Target, a putative bacterial pterin-4-alpha-carbinolamine dehydratase (possibly one domain of the protein): MDLLPDNEIESRLADADGWKREGDAIVKTFKNDDFVGSVRFVDALVEPAEDMGHHPDLELSWDEVTVSITNHAAGGLTEADFELAKRIDQLAARS
Starting binder, a 74-residue minibinder: DEELELVEEEESRDSKGGEFEYEMYRRGDQLFVDIYLIDKNGDPARIKIEFNATEENRELLRRLVERLKEKVLR

The binding site on the target combines three surfaces. One helix presents F35, V36, V39, V42 and V46, with the acidic residues D43 and E50 along the same stretch. A loop carries H54, H55 and P56, and a strand runs from D57 through L58, E59 and L60 to S61, with W62 just beyond it. H72 lies nearby. In the starting design, strand 4 of the binder pairs with the target strand through backbone hydrogen bonds from R46, K48 and E50. Binder helix 1 lays L60 and L64 along the apolar face of the target helix, and its R67 forms a salt bridge with target D43. Binder D43 hydrogen-bonds to H55 in the loop.

All structures and binding effects described here are computed, not measured, and would need experiments to confirm them. Each candidate is compared with the best design so far, which at the outset is the starting design.

The first candidate carries the mutations D43K, A45R and R46K, all on binder strand 4. Its predicted binding is weaker, so the starting design is kept. D43 had hydrogen-bonded to both the side chain and the backbone of H55; K43 only grazes G53. R45 gains a salt bridge with target E50 and contact with H55, while K46 keeps the backbone pairing. The new salt bridge probably does not make up for the lost hydrogen bonds, though the three mutations are not separated.

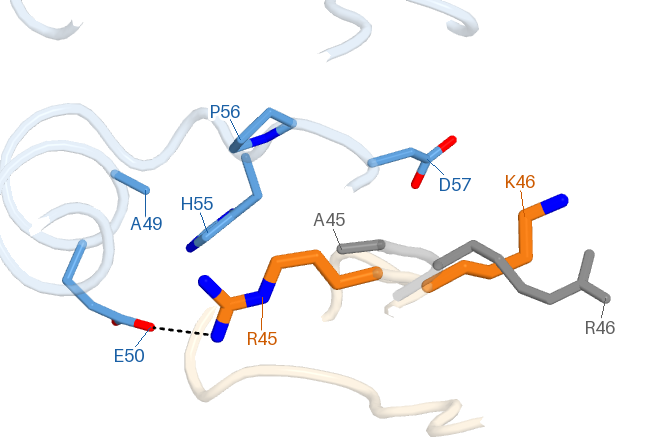
Close-up of A45R and R46K, with the old side chains in gray, the new ones in orange, and target residues A49, E50, H55, P56 and D57 in blue. In every panel, a dashed line is a polar contact in that particular model; the text follows the consensus of the predictions, so the two can differ.

The next candidate has a single mutation, V72I, near the end of binder helix 1. It is predicted to bind better and becomes the best design so far. V72 had no steady contact with the target, whereas I72 rests against H55, and binder A45 now does so too. The larger apolar side chain plausibly reaches a surface that valine leaves uncovered.

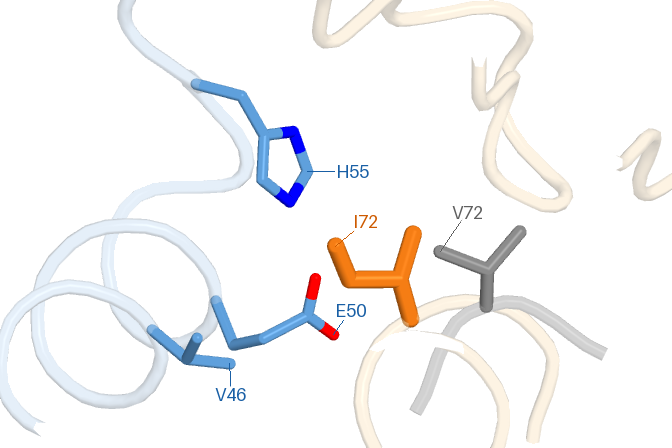
Close-up of V72I with target residues V46, E50 and H55.

E50K, alone on binder strand 4, comes next. This mutation is disfavored by the calculation and is not kept. The backbone hydrogen bonds to L60 and W62 survive the change, as they do not depend on the side chain. What disappears is the hydrogen bond from E50 to S61; in exchange, K50 lies against W62. Losing that polar contact may account for the drop.

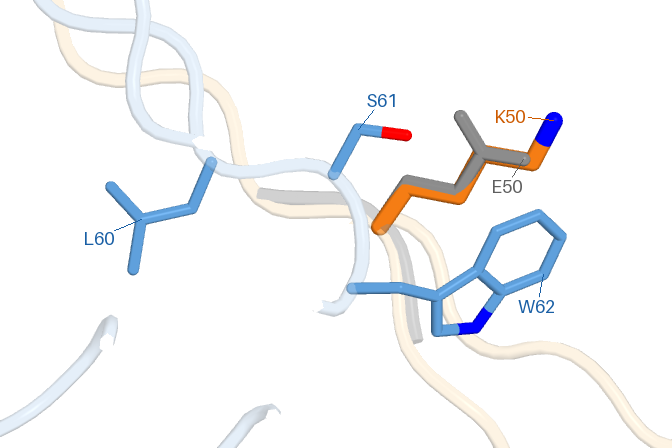
Close-up of E50K with target residues L60, S61 and W62.

Another candidate pairs E50K with L37I, a mutation on binder strand 3. It ranks lower than the best design so far, which stays in place. Position 37 has no steady target contact before or after. K50 again keeps its backbone pairing and loses the hydrogen bond to S61, and I72 no longer touches H55. E50K is also unfavorable alone, so it may explain much of this result; the share due to L37I is unknown.

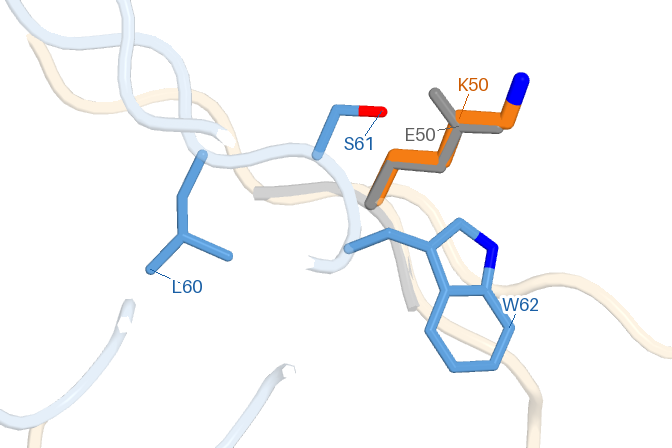
Close-up of E50K, here combined with L37I, with target residues L60, S61 and W62.

E50K then appears with F51G and N52P, three neighbors at the end of binder strand 4. Together they are predicted to stabilize the complex, and all three are carried forward. The hydrogen bond to S61 is lost once more, and G51 gives up most of the contact F51 had with F35. P52, however, covers both F35 and W62, where N52 met only W62, and helix residues L60, L61 and L68 gain apolar contacts. Because E50K alone is unfavorable, the gain seems to depend on its companions; an apolar proline suits the two aromatic residues better than a polar asparagine.

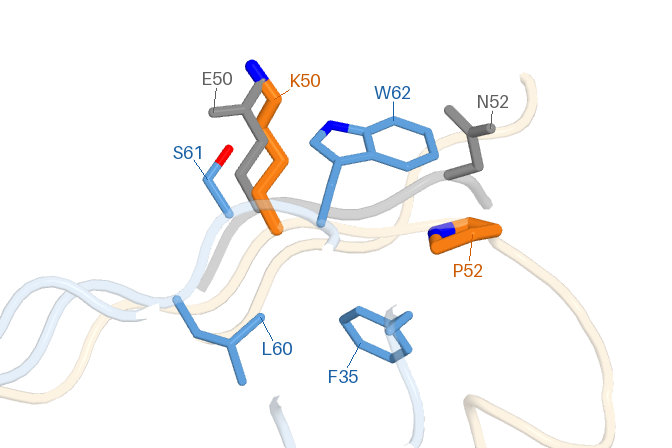
Close-up of E50K and N52P with target residues F35, L60, S61 and W62.

On helix 1, the candidate with L60V and L61F changes two adjacent leucines that face the target helix. Predicted binding is much weaker, and the leucines stay. V60 keeps V39 but loses V36; F61 keeps F35 but loses V39. Both positions remain apolar, so a poorer fit of size is the likely problem, without showing which mutation matters more.

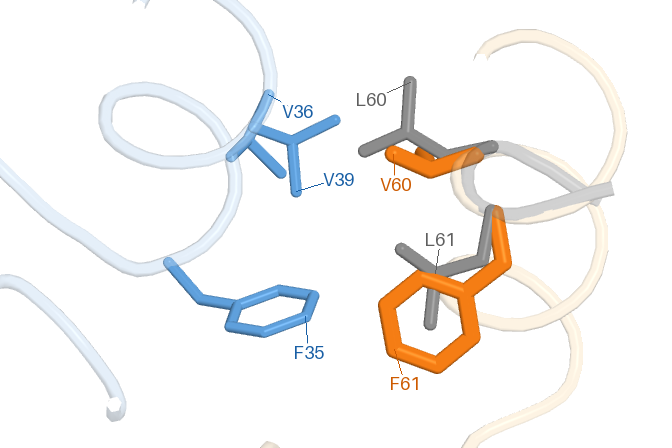
Close-up of L60V and L61F with target residues F35, V36 and V39.

P52T tests the new proline by itself. The calculation places it below the best design so far, so P52 is retained. P52 sits against F35 and W62, while T52 merely brushes W62. Binder L60 picks up contact with F35, evidently not enough to compensate. Threonine's polar hydroxyl is probably less at home between these aromatic residues.

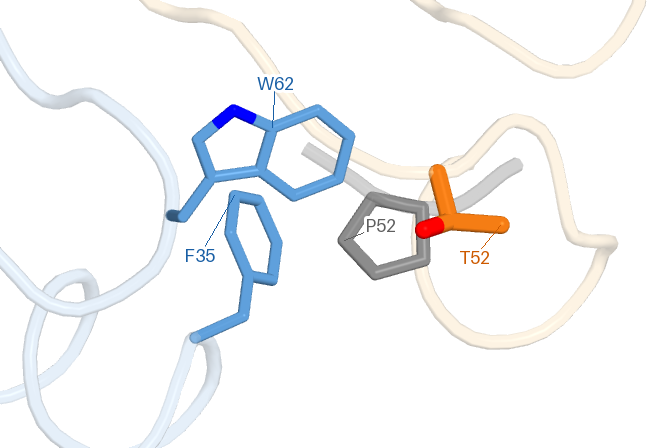
Close-up of P52T with target residues F35 and W62.

The following candidate combines I38K on strand 3 with L61V and K71A on helix 1. Its predicted binding is essentially unchanged, and the best design so far stays as it was. K38 has no steady target contact, and neither did I38. V61 retains F35 but not V39, and A71 retains target E50 but not V46. Elsewhere L37 gains H55 and R67 gains V46, while D39 loses H55. These small exchanges may simply cancel.

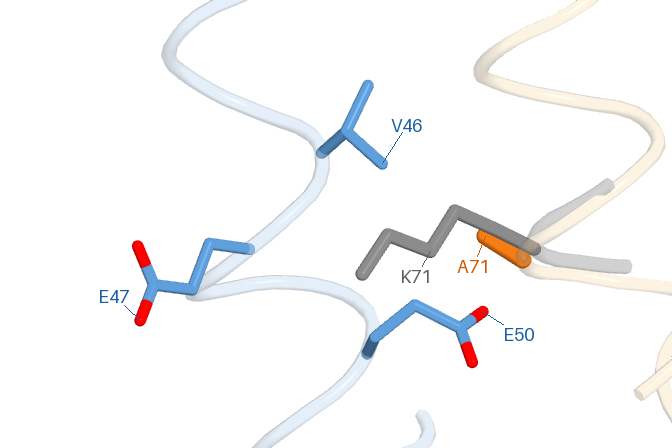
Close-up of K71A with target residues V46, E47 and E50.

A45G, R46Y and I47F alter three consecutive residues of strand 4. The combination is predicted to bind worse and is set aside. G45 loses its slight touch on H55. Y46 keeps the backbone hydrogen bonds to D57 and L58 and adds side-chain contact with D57, and F47 reaches V42 as well as L58. The contacts look fuller overall, so they do not explain the result.

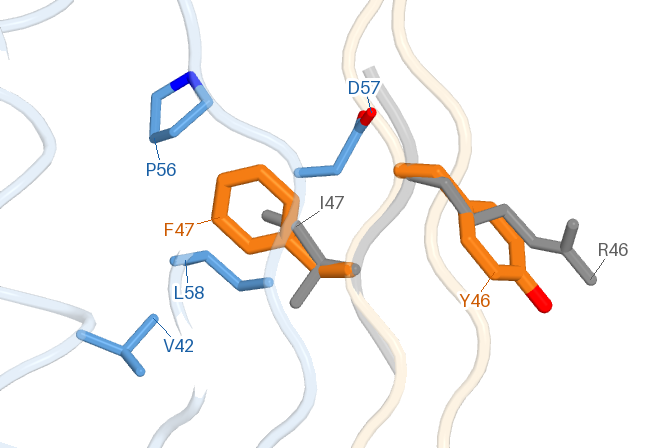
Close-up of R46Y and I47F with target residues V42, P56, D57 and L58.

The candidate with I47M and L61E touches strand 4 and helix 1 at once. It ranks far lower, and neither mutation is kept. M47 rests against L58 just as I47 does. E61 still meets F35 but no longer V39. A negative charge placed against this apolar surface is the likelier cause, although I47M was not tested separately.

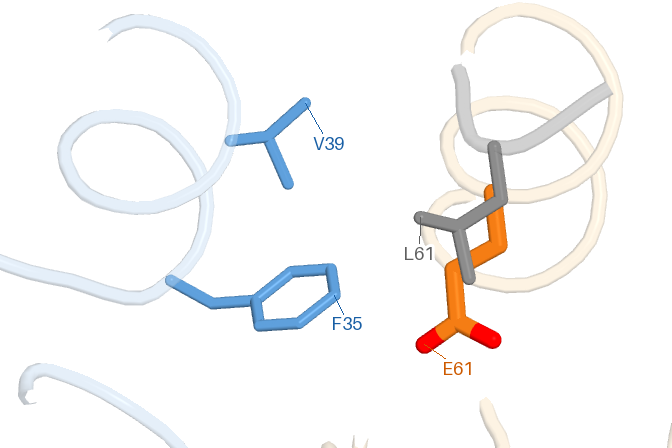
Close-up of L61E with target residues F35 and V39.

K50M is tried alone on strand 4. The calculation barely distinguishes it from the best design so far, and K50 is kept. The backbone hydrogen bonds to L60 and W62 are the same with either residue, and L37 gains contact with H55. This suggests that, in this context, the lysine's charge contributes little.

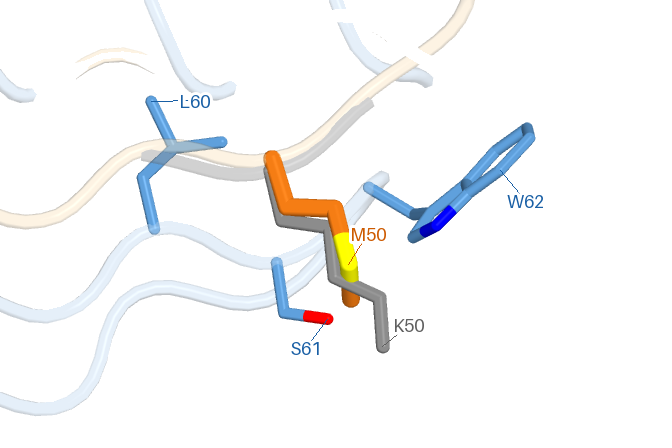
Close-up of K50M with target residues L60, S61 and W62.

G51F, which restores the original phenylalanine, is combined with K71A. This pair is predicted to destabilize the complex strongly and is rejected. F51 regains F35, but P52 loses it, and binder D39 again sits near target E50, which has the same charge. A71 keeps its contact with E50. K71A was already part of a neutral combination, so suspicion falls on G51F, perhaps because its bulk competes with P52 for F35.

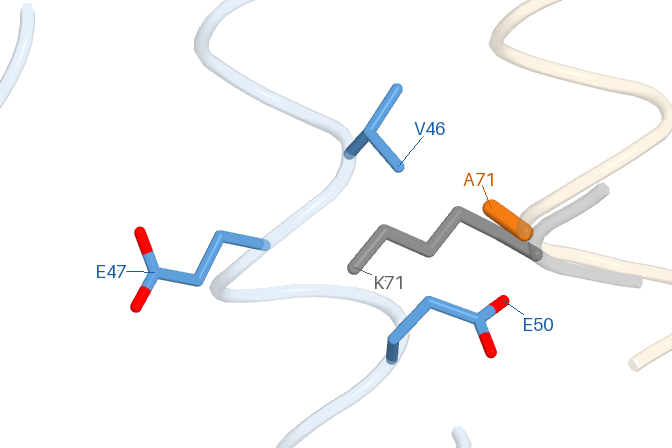
Close-up of K71A, here combined with G51F, with target residues V46, E47 and E50.

E2N in an N-terminal loop, P44T on strand 4 and K71A on helix 1 form the next combination. Predicted binding is stronger, and all three mutations are carried forward. Position 2 has no steady target contact. T44 only skims H55, D57 and H72, where P44 had rested on H72, and A71 keeps E50 while losing V46. Meanwhile binder D43 gains contact with H54 and a hydrogen bond to H55. That better-engaged aspartate may be the source of the gain, but no single mutation can be credited.

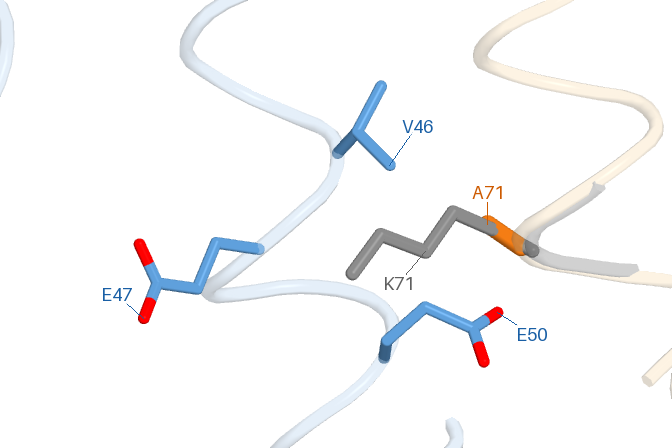
Close-up of K71A, here combined with E2N and P44T, with target residues V46, E47 and E50.

D43F, R46E and L60K strike three contact positions together. The calculation disfavors this candidate heavily, and the best design so far stands. The model finds no reliable placement for the altered residues, so their new contacts cannot be read. What they replace is clear: the hydrogen bonds of D43 to H54 and H55, the backbone pairing of R46, and the apolar contact of L60 with V36 and V39. A charged lysine at that last position is a plausible contributor.

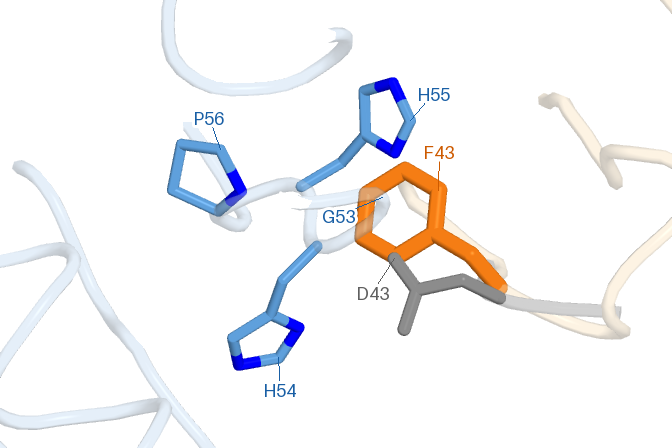
Close-up of D43F, with the variant laid onto the earlier design's pose and target residues G53, H54, H55 and P56 drawn.

E10V is a single mutation on binder strand 1, away from the interface. It nevertheless ranks lower, and E10 is kept. Neither residue has a steady target contact. The one recorded loss is the hydrogen bond from binder D43 to H55, and how a change at position 10 would cause it is not evident from the contacts.

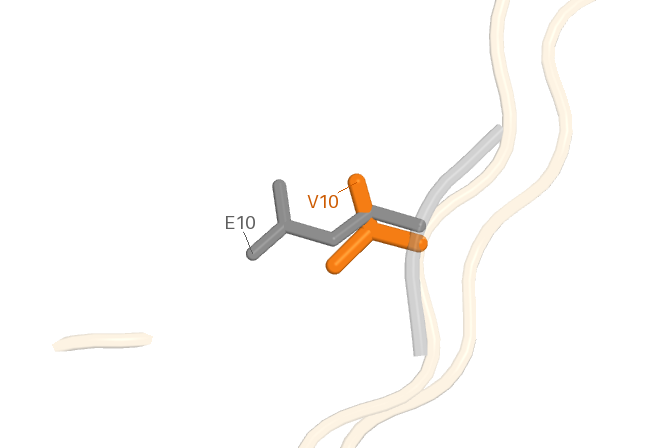
Close-up of E10V, where no target residue is close enough to be drawn.

R46Q and G51L return to strand 4. As a pair they are predicted to bind far worse, and both are dropped. Q46 preserves the backbone hydrogen bonds to D57 and L58. L51 gains F35, yet P52 and N57 both lose it, and L68 loses V46. As with G51F, a larger side chain at position 51 coincides with P52 leaving F35, which hints at crowding, though R46Q may also contribute.

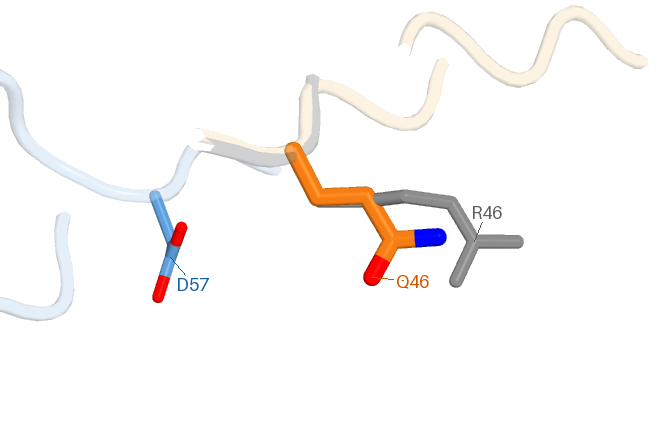
Close-up of R46Q with target residue D57.

K16E in a loop and Q30I on strand 3 make up another candidate. It is favored by the calculation, and both mutations are carried forward. Position 16 has no steady target contact. Q30 already lies against W62, and I30 does the same; R67 also gains contact with V46. An apolar isoleucine should suit tryptophan better than a polar glutamine, but the two mutations are not separated.

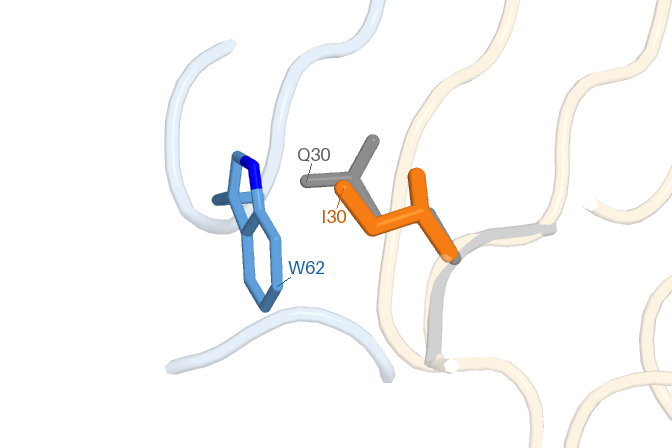
Close-up of Q30I with target residue W62.

E23K on strand 2, L37I on strand 3 and L60A on helix 1 are then combined. The result is weaker predicted binding, and none is kept. Position 23 is free of steady target contact. I37 loses the contact L37 had with H55, and A60 only grazes V39 where L60 covered V36 and V39. The small alanine probably leaves part of that apolar surface exposed.

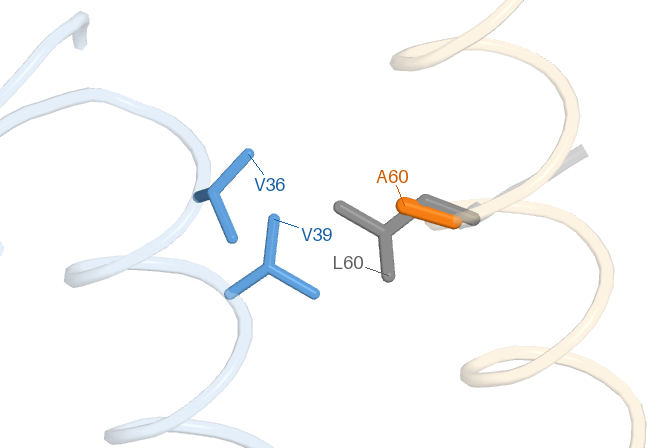
Close-up of L60A, here combined with E23K and L37I, with target residues V36 and V39.

L37I and L60A recur with V7I, on strand 1, in place of E23K. This candidate too is predicted to bind worse than the best design so far, which is unchanged. I7 makes no steady target contact. The losses at positions 37 and 60 repeat, and D39 and D43 also lose contacts with the histidines of the loop. The shared pair is the likelier cause, but its two members remain unresolved.

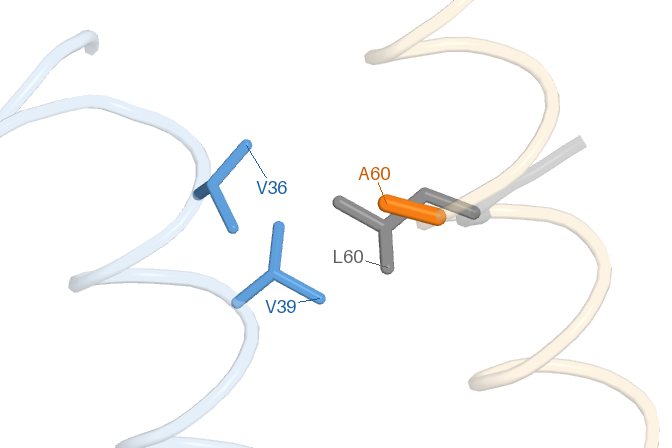
Close-up of L60A, here combined with V7I and L37I, with target residues V36 and V39.

The overall best is therefore the design that adds K16E and Q30I to the earlier gains. It differs from the starting design by E2N, K16E, Q30I, P44T, E50K, F51G, N52P, K71A and V72I, and its predicted binding is far stronger.

Final binder: DNELELVEEEESRDSEGGEFEYEMYRRGDILFVDIYLIDKNGDTARIKIKGPATEENRELLRRLVERLKEAILR

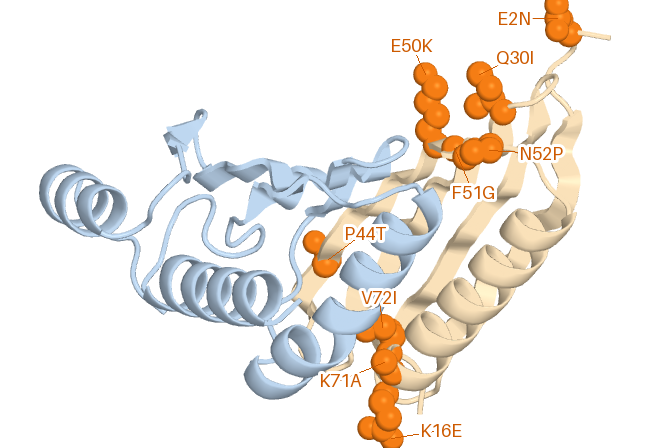
The whole final complex, with the target in pale blue, the binder in pale orange, and the side chains that differ from the start as orange spheres.

Taken together, the predictions favor a binder that gives this target an apolar helix face, a paired strand and an acidic residue at the histidine loop. On the helix, positions 60 and 61 call for apolar side chains. Leucine at 60 is the safest choice, since the valine, alanine and lysine candidates all rank lower, though always with other mutations present. Position 61 tolerates valine in a neutral combination, while phenylalanine and glutamate occur in much weaker ones. Isoleucine at 72, tested alone, helps by reaching H55.

Strand 4 supplies backbone hydrogen bonds to D57, L58, L60 and W62. These persist through most side-chain changes, so keeping them does not guarantee good binding. At its end, proline at 52 suits F35 and W62, and the single change to threonine is unfavorable. Position 51 appears to need a small residue beside that proline: phenylalanine and leucine both accompany large losses, each with a second mutation. Position 50 depends on context, with lysine unfavorable in the earlier background but about equal to methionine in the later one. On strand 3, an apolar residue at 30 probably suits W62.

Aspartate at 43 is worth keeping for its hydrogen bonds to H54 and H55; lysine and phenylalanine appear there only in weaker combinations. The main things to avoid are charge against F35, V36 and V39, bulk at position 51, and the assumption that residues far from the target are free to change, since E10V is unfavorable without touching it.